# Editing a minibinder against a rhodanese domain-containing protein

The target is a rhodanese domain-containing protein from Bacteroidota. The site spans a loop near its N-terminus and, further along the chain, several helical and loop segments rich in aromatic residues.

Target sequence: MISTTFLSVKSQDNNSYDQLLQTYYKGTVELIKPAQLNHELETDSSIIILDTREKNEYKVSRLKNAIYAGYDNFNIKKFKNLPKDSKIVVYCSIGARSENIGEKLNSKGFNNVYNLYGGIFEWKNLGYPVYDSNSAETENVHVYSKEWGVWLEKGNKIYDK

Starting binder, 86 residues with four helices: LNIALMSAREFVEYLEKLMKKYPEQFQRLEEMYAEEKREDGKFTVHDFYLEHKEEFQELLNLIKSAGDEEGVVIFEALIERIKYPP

Backbone model:
């Protein structure tokens, strides 16, 4: 019987996305689940949401009020004036890139940083809304690539510019 | 075979089918990953790929040489995920 635990994929289990995420996360940044973030956003307008994807991904759609932070061109100096105890939630497609950005924030003394568990994919898969550049709700989500798009179960998969 | 239209469940099923075709090769990769993961709990599958690119390429070449077109599509998709975790 073949097990593929190093690949984070098991045919016998309907939660294969969770298994995949466990092999990609280093575990260096605290996690926040989409349901918890959605709940907290109802009552806490001070939460800072950073989109750590590339600009073309952000342009397709993002979490409400998410600030473009980027990954390859992330500039920590843009956040130097934020209080170090600001609650910051970083996210990307699945949470792998944003874990690295959360590490950079932690290294600069930010002490209230969370990585969105499962990224925008899990957020959308759980039915939470995303918004386009005009702040209108959209079903479009950039899936990074056709291959990564298999993990987006709801919405319209976008993988071009 | 069209990855763009594939569900996660379908991908898992195709990957399992591929693993049954090349069981010794996949078992070797799994054993190597498991050893490093036991030694370092922060070790990721991306780290594993970076350290073992040649082993992944050898398996891809084997699948190609067998004329297994479906297997090539699935294994390349797996590698792409491991290479560029989003």
């Amino acid at each position: 019987m073949i097990s593929t635990t190093f690949l984070s994929v098991k045919s016998q289990d309907n939660n294969s996305y969770d298994q995949l995420l466990q092999t990609y996360y280093k575990g260096t940044v605290e996690l926040i689940k989409p349901a918890q973030l959605n709940h907290e956003l109802e009552t806490d307008s001070s939460i800072i949401i950073l989109d750590t994807r590339e600009k073309n991904e952000y342009k397709v759609s993002r979490l409400k009020n998410a600030i473009y932070a980027g990954y390859d061109n992330f500039n920590i100096k843009k956040f130097k004036n934020l209080p170090k105890d600001s609650k910051i939630v970083v996210y990307c497609s699945i949470g792998a890139r944003s874990e690295n950005i959360g590490e950079k924030l932690n290294s600069k003394g930010f002490n209230n940083v969370y990585n969105l568990y499962g990224g925008i994919f899990e957020w959308k898969n759980l039915g939470y809304p995303v918004y386009d550049s005009n702040s209108a709700e959209t079903e479009n989500v950039h899936v990074y690539s056709k291959e990564w798009g298999v993990w987006l179960e709801k919405g319209n998969k976008i993988y071009d510019k | 075979l069209n990855i763009a239209l594939m569900s996660a469940r379908e991908f898992v099923e195709y990957l399992e089918k591929l693993m049954k075709k090349y069981p010794e090769q996949f078992q070797r990769l799994e054993e190597m990953y498991a050893e490093e993961k036991r030694e370092d709990g922060k070790f990721t599958v991306h780290d594993f790929y970076l350290e073992h690119k040649e082993e992944f390429q050898e398996l891809l070449n084997l699948i190609k040489s067998a004329g297994d077109e479906e297997g090539v599509v699935i294994f390349e998709a797996l590698i792409e995920r491991i290479k560029y975790p989003p």

All structures and effects on binding are computed rather than measured, and may be mistaken. Each mutant is made from, and compared with, the best design so far, called the incumbent. Edits always refer to the binder.

## The target's N-terminal loop and the binder's tail

The first mutant, L78→R, replaces a helix 4 leucine that rests against target L7. The edit is predicted to be damaging. No reliable binding arrangement emerges, possibly because a charged side chain suits this nonpolar spot poorly.

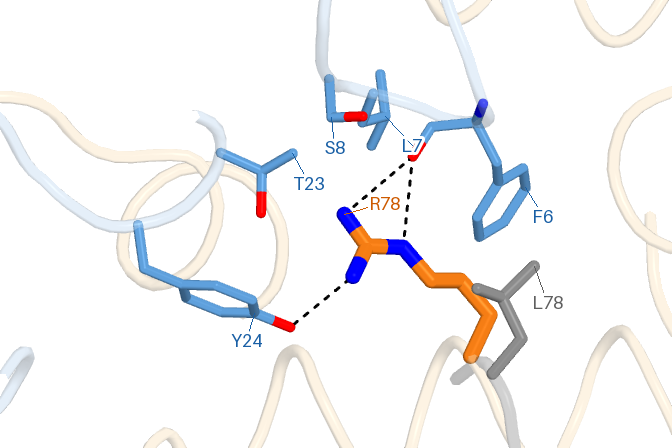
L78→R near target F6, L7 and Y24, with the old side chain gray, the new one orange and target residues blue. Each close-up shows one of several predicted models, with close polar atoms joined by dashes; the text goes by what most predictions agree on, which may be fewer bonds.

Y33→W enlarges a helix 2 ring that touches target T5 and F6. This mutant comes out behind in the prediction. Its placement on the target is uncertain, so crowding by the larger indole is only a possible explanation.

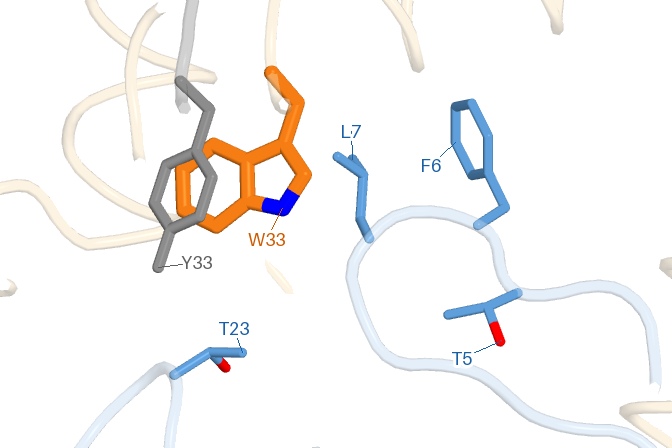
Y33→W beside target T5, F6, L7 and T23.

P86→E changes the binder's C-terminal residue, which nestles among target S93, I94, Y144 and W148 and shares a backbone hydrogen bond with I94. Predicted affinity is lower. The complex cannot be modelled with confidence; a compact ring may suit this largely hydrophobic pocket better than a flexible acid.

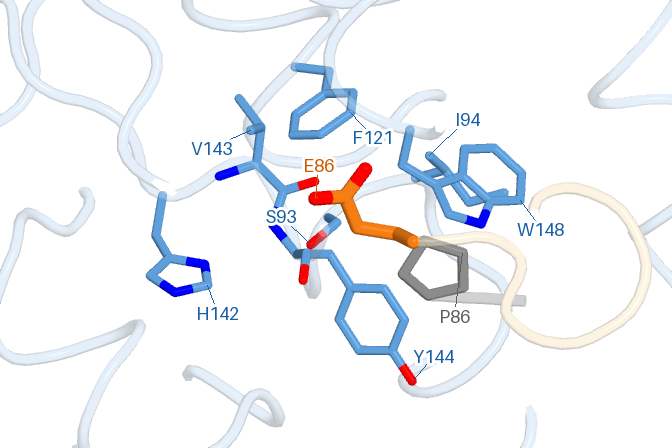
P86→E laid onto the earlier design's pose, among target S93, I94, Y144 and W148.

In helix 1, L15→K puts a charge in place of a leucine contacting target L7. Predicted affinity is much higher, and the mutant replaces the starting design as the incumbent. The lysine hydrogen-bonds to the backbone of target L7 and V9, suggesting that exposed loop carbonyls welcome a long donor. Binder E30 also gains a bond to the target L7 backbone, while binder L78 loses contact with that residue.

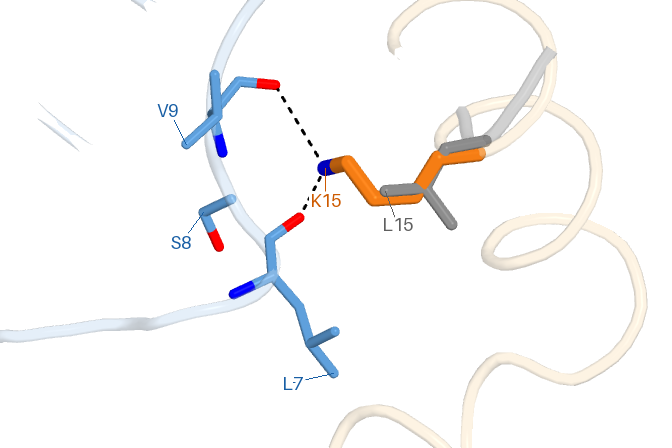
L15→K alongside target L7, S8 and V9.

## Binder helices 1 and 2

A8→M/E16→F alters two helix 1 positions. Binder A8 touches target W151 and shares a backbone hydrogen bond with V150, while binder E16 contacts target K10 and hydrogen-bonds to S11. The pair is predicted to be damaging. The methionine keeps alanine's contacts and adds target Y17 and E153, but the phenylalanine only grazes target V9. The lost polar bonds may outweigh the added packing, although neither edit is tested alone.

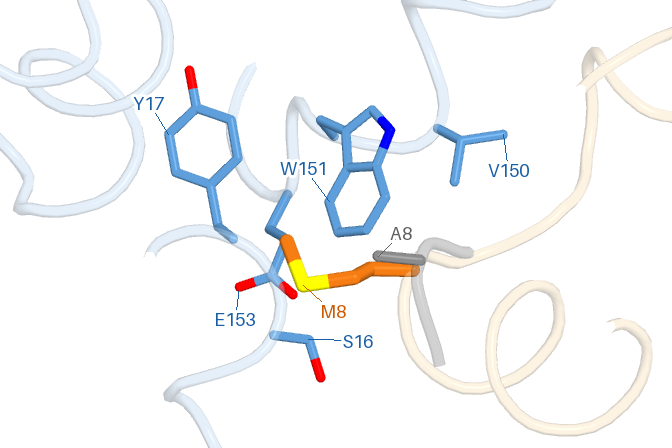
A8→M with target Y17, V150, W151 and E153.

E13→M/Y33→F replaces a glutamate lying against target S11 and a tyrosine now touching target T5, F6 and T23. The mutant comes out ahead in the prediction, and both edits carry forward. The methionine stays against target S11, the phenylalanine retains only T23, and binder K15 shifts its hydrogen bonding to the target F6 backbone. These contacts neither explain the gain nor assign it to one edit.

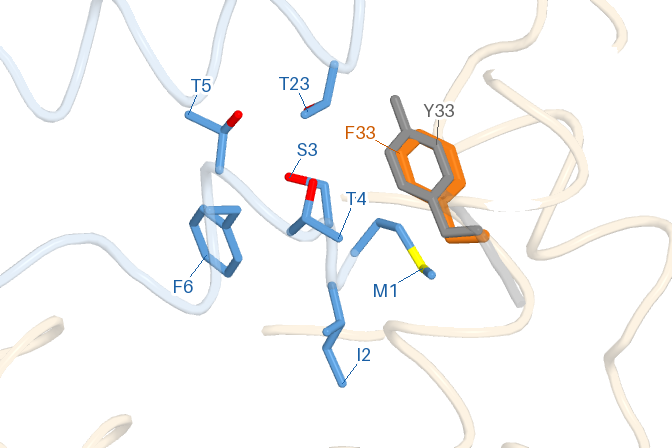
Y33→F near target T4, T5, F6 and T23.

F33→R exchanges that phenylalanine, which leans on target T23, for a cation. Predicted affinity is much lower. The arginine meets target F6 instead, and binder K42 loses contact with target T28. Position 33 appears to prefer an uncharged ring of moderate size.

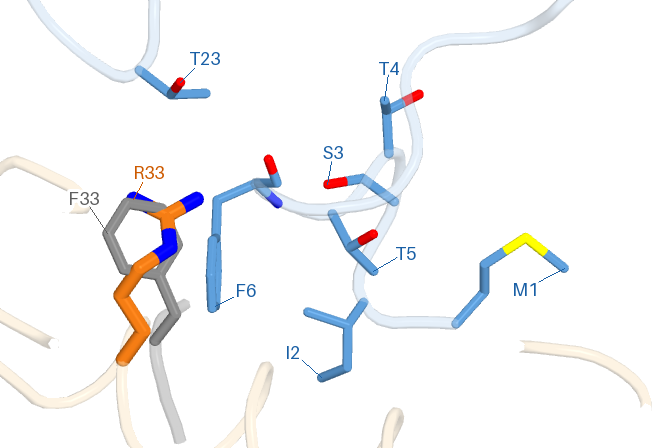
F33→R with target M1 through F6, and T23.

R9→M/F33→I removes an arginine that hydrogen-bonds to the target S11 backbone, together with the ring against target T23. The combination is predicted to be strongly damaging, and it yields no dependable model of the complex. Methionine cannot donate that bond, and branched isoleucine may substitute poorly for a flat ring; either or both could be responsible.

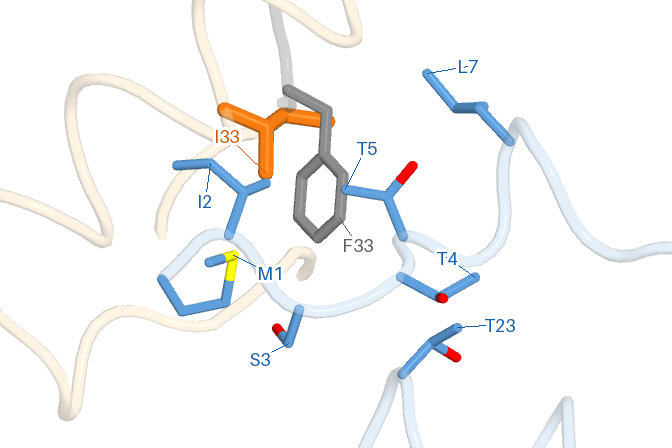
F33→I near target T4, T5, L7 and T23.

## Around target Y24 and W148

In E55→D/I82→L, the original helix 3 glutamate has no lasting target contact, and the helix 4 isoleucine just brushes target Y24. The pair is predicted to be advantageous and joins the incumbent. The aspartate remains out of contact, and the leucine lightly touches target F6 and Y24. The backbone of binder R81 trades a hydrogen bond with target W148 for one with Y24, while binder K15 loses its bond to target F6. Helix 4 may settle differently, but the cause is unresolved.

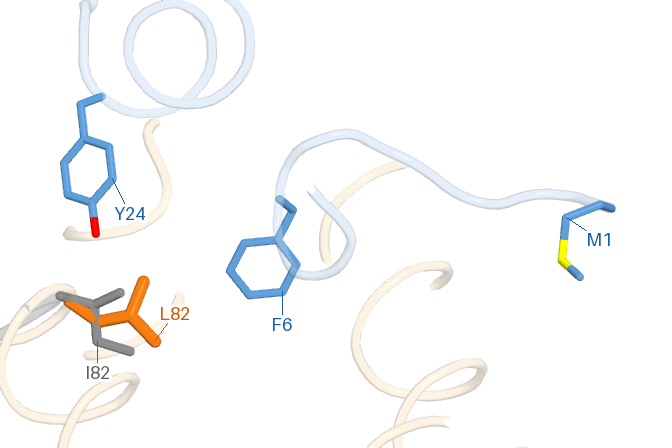
I82→L beside target M1, F6 and Y24.

R81→M replaces an arginine that lies against target E147 and W148, hydrogen-bonds to the E147 backbone and bonds through its own backbone to target Y24. Predicted affinity is higher, making this the incumbent. Methionine gives up the bond to target E147 but preserves the rest. Elsewhere, binder I3 and M6 gain contact with target V150, and binder F11 with target W151. Nonpolar packing therefore seems more useful here than charge.

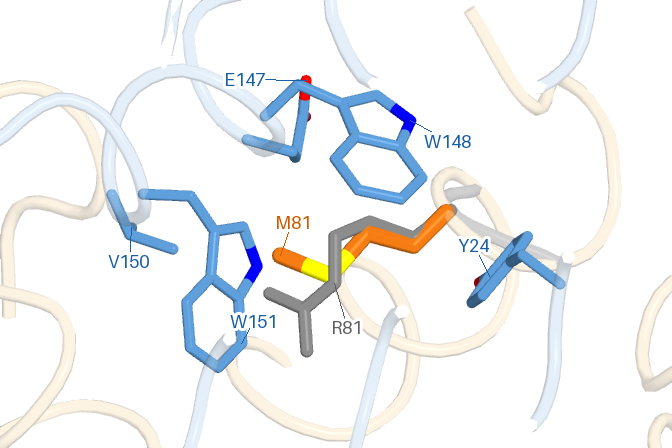
R81→M among target Y24, E147, W148, V150 and W151.

F26→M/P86→D changes a helix 2 ring touching target L7 and the proline seated among target S93, I94, Y144 and W148, whose backbone now bonds to target I94 and A96. The mutant comes out far behind in the prediction, with no well-defined binding mode. The result echoes P86→E and suggests that the pocket disfavors acidic side chains, though F26→M may contribute.

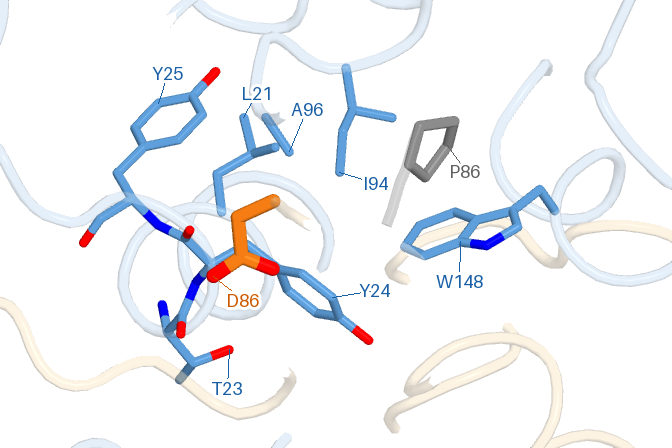
P86→D laid onto the earlier design's pose, near target Y24, I94, A96 and W148.

L82→S puts a small polar residue where leucine makes glancing contact with target Y24. The edit is predicted to be tolerated but brings no clear gain, so the incumbent stays. Serine skims target F6 and Y24, and binder E80 draws near the like-charged target E147. The side chain at position 82 probably contributes little directly.

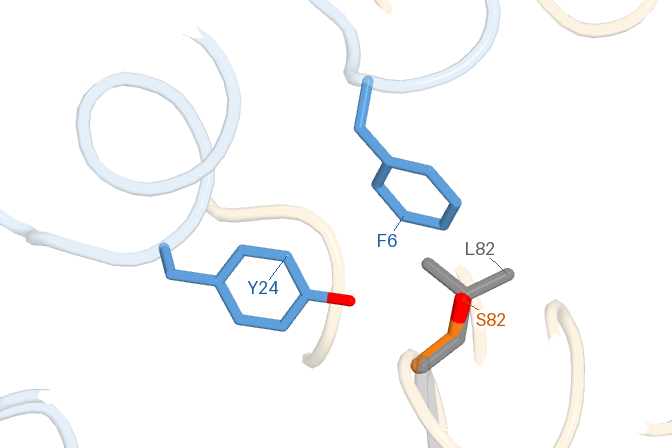
L82→S next to target F6 and Y24.

## Along target F6, L7 and K10

F26→L swaps the ring against target L7 for an aliphatic group. Predicted affinity is essentially unchanged, and the edit is not kept. Leucine maintains the same contact, which suggests that hydrophobic bulk suffices without aromaticity.

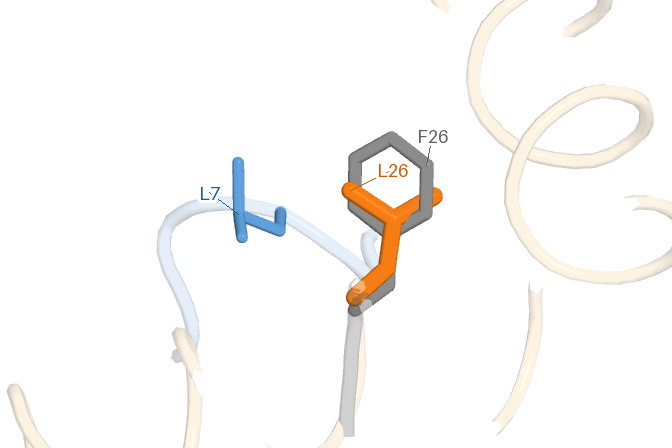
F26→L beside target L7.

In helix 3, F56→I replaces a phenylalanine that meets target F6. The mutant comes out about level in the prediction, leaving the incumbent in place. Isoleucine makes no persistent target contact, so this particular ring contact appears dispensable.

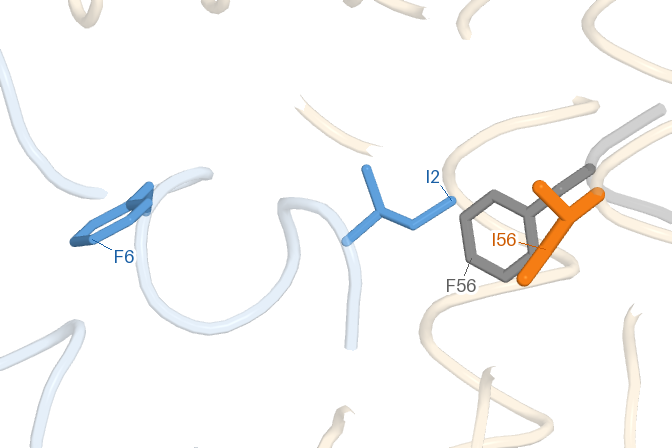
F56→I with target I2 and F6.

E16→Q/R38→E neutralizes a glutamate touching target K10 and reverses a helix 2 charge with no stable target partner. The pair is predicted to be tolerated, without displacing the incumbent. Binder Q16 only grazes target T4, and binder E38 stays out of contact. Neither original charge seems essential, although opposing effects could cancel.

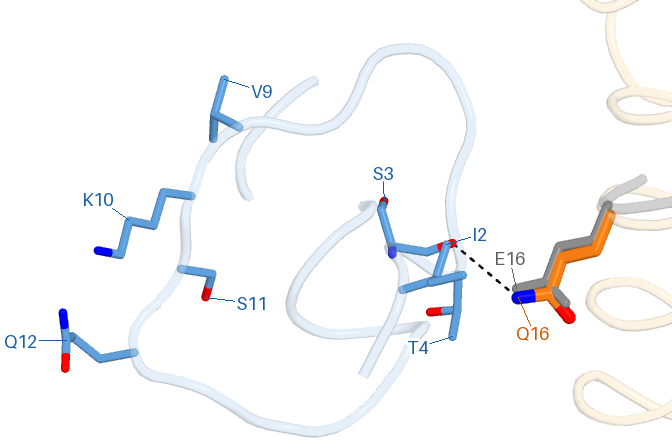
E16→Q near target T4, V9, K10 and S11.

## The interface as a whole

The best design is the R81→M mutant, which carries E13→M/L15→K/Y33→F/E55→D/R81→M/I82→L relative to the start. It comes out far ahead of the starting design in the prediction, and its interface is modelled with confidence.

Final sequence: LNIALMSAREFVMYKEKLMKKYPEQFQRLEEMFAEEKREDGKFTVHDFYLEHKEDFQELLNLIKSAGDEEGVVIFEALIEMLKYPP

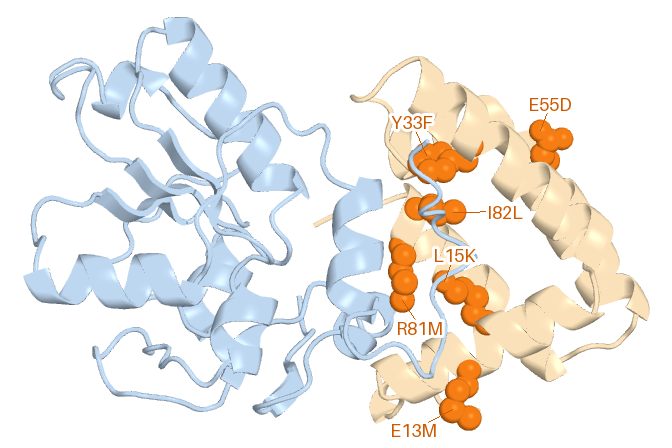
The final complex, with the target pale blue, the binder pale orange and side chains that differ from the start as orange spheres.

Along the target's N-terminal loop, the predictions favor lysine over leucine at binder position 15, although its hydrogen bonds do not persist in the final model. They also favor a medium-sized ring at binder position 33, and accept phenylalanine or leucine at 26. Binder V45 and F48 cover target F6 in both the starting and final models, but are untested.

Around target W148, the predictions favor methionine over arginine at binder position 81, and proline in the pocket at 86. Binder positions 38, 56 and 82 appear more forgiving, and position 16 accepts glutamate or glutamine. The predictions argue against arginine at binder position 33 or 78, tryptophan at 33 and an acidic side chain at 86, and against A8→M/E16→F and R9→M/F33→I as pairs.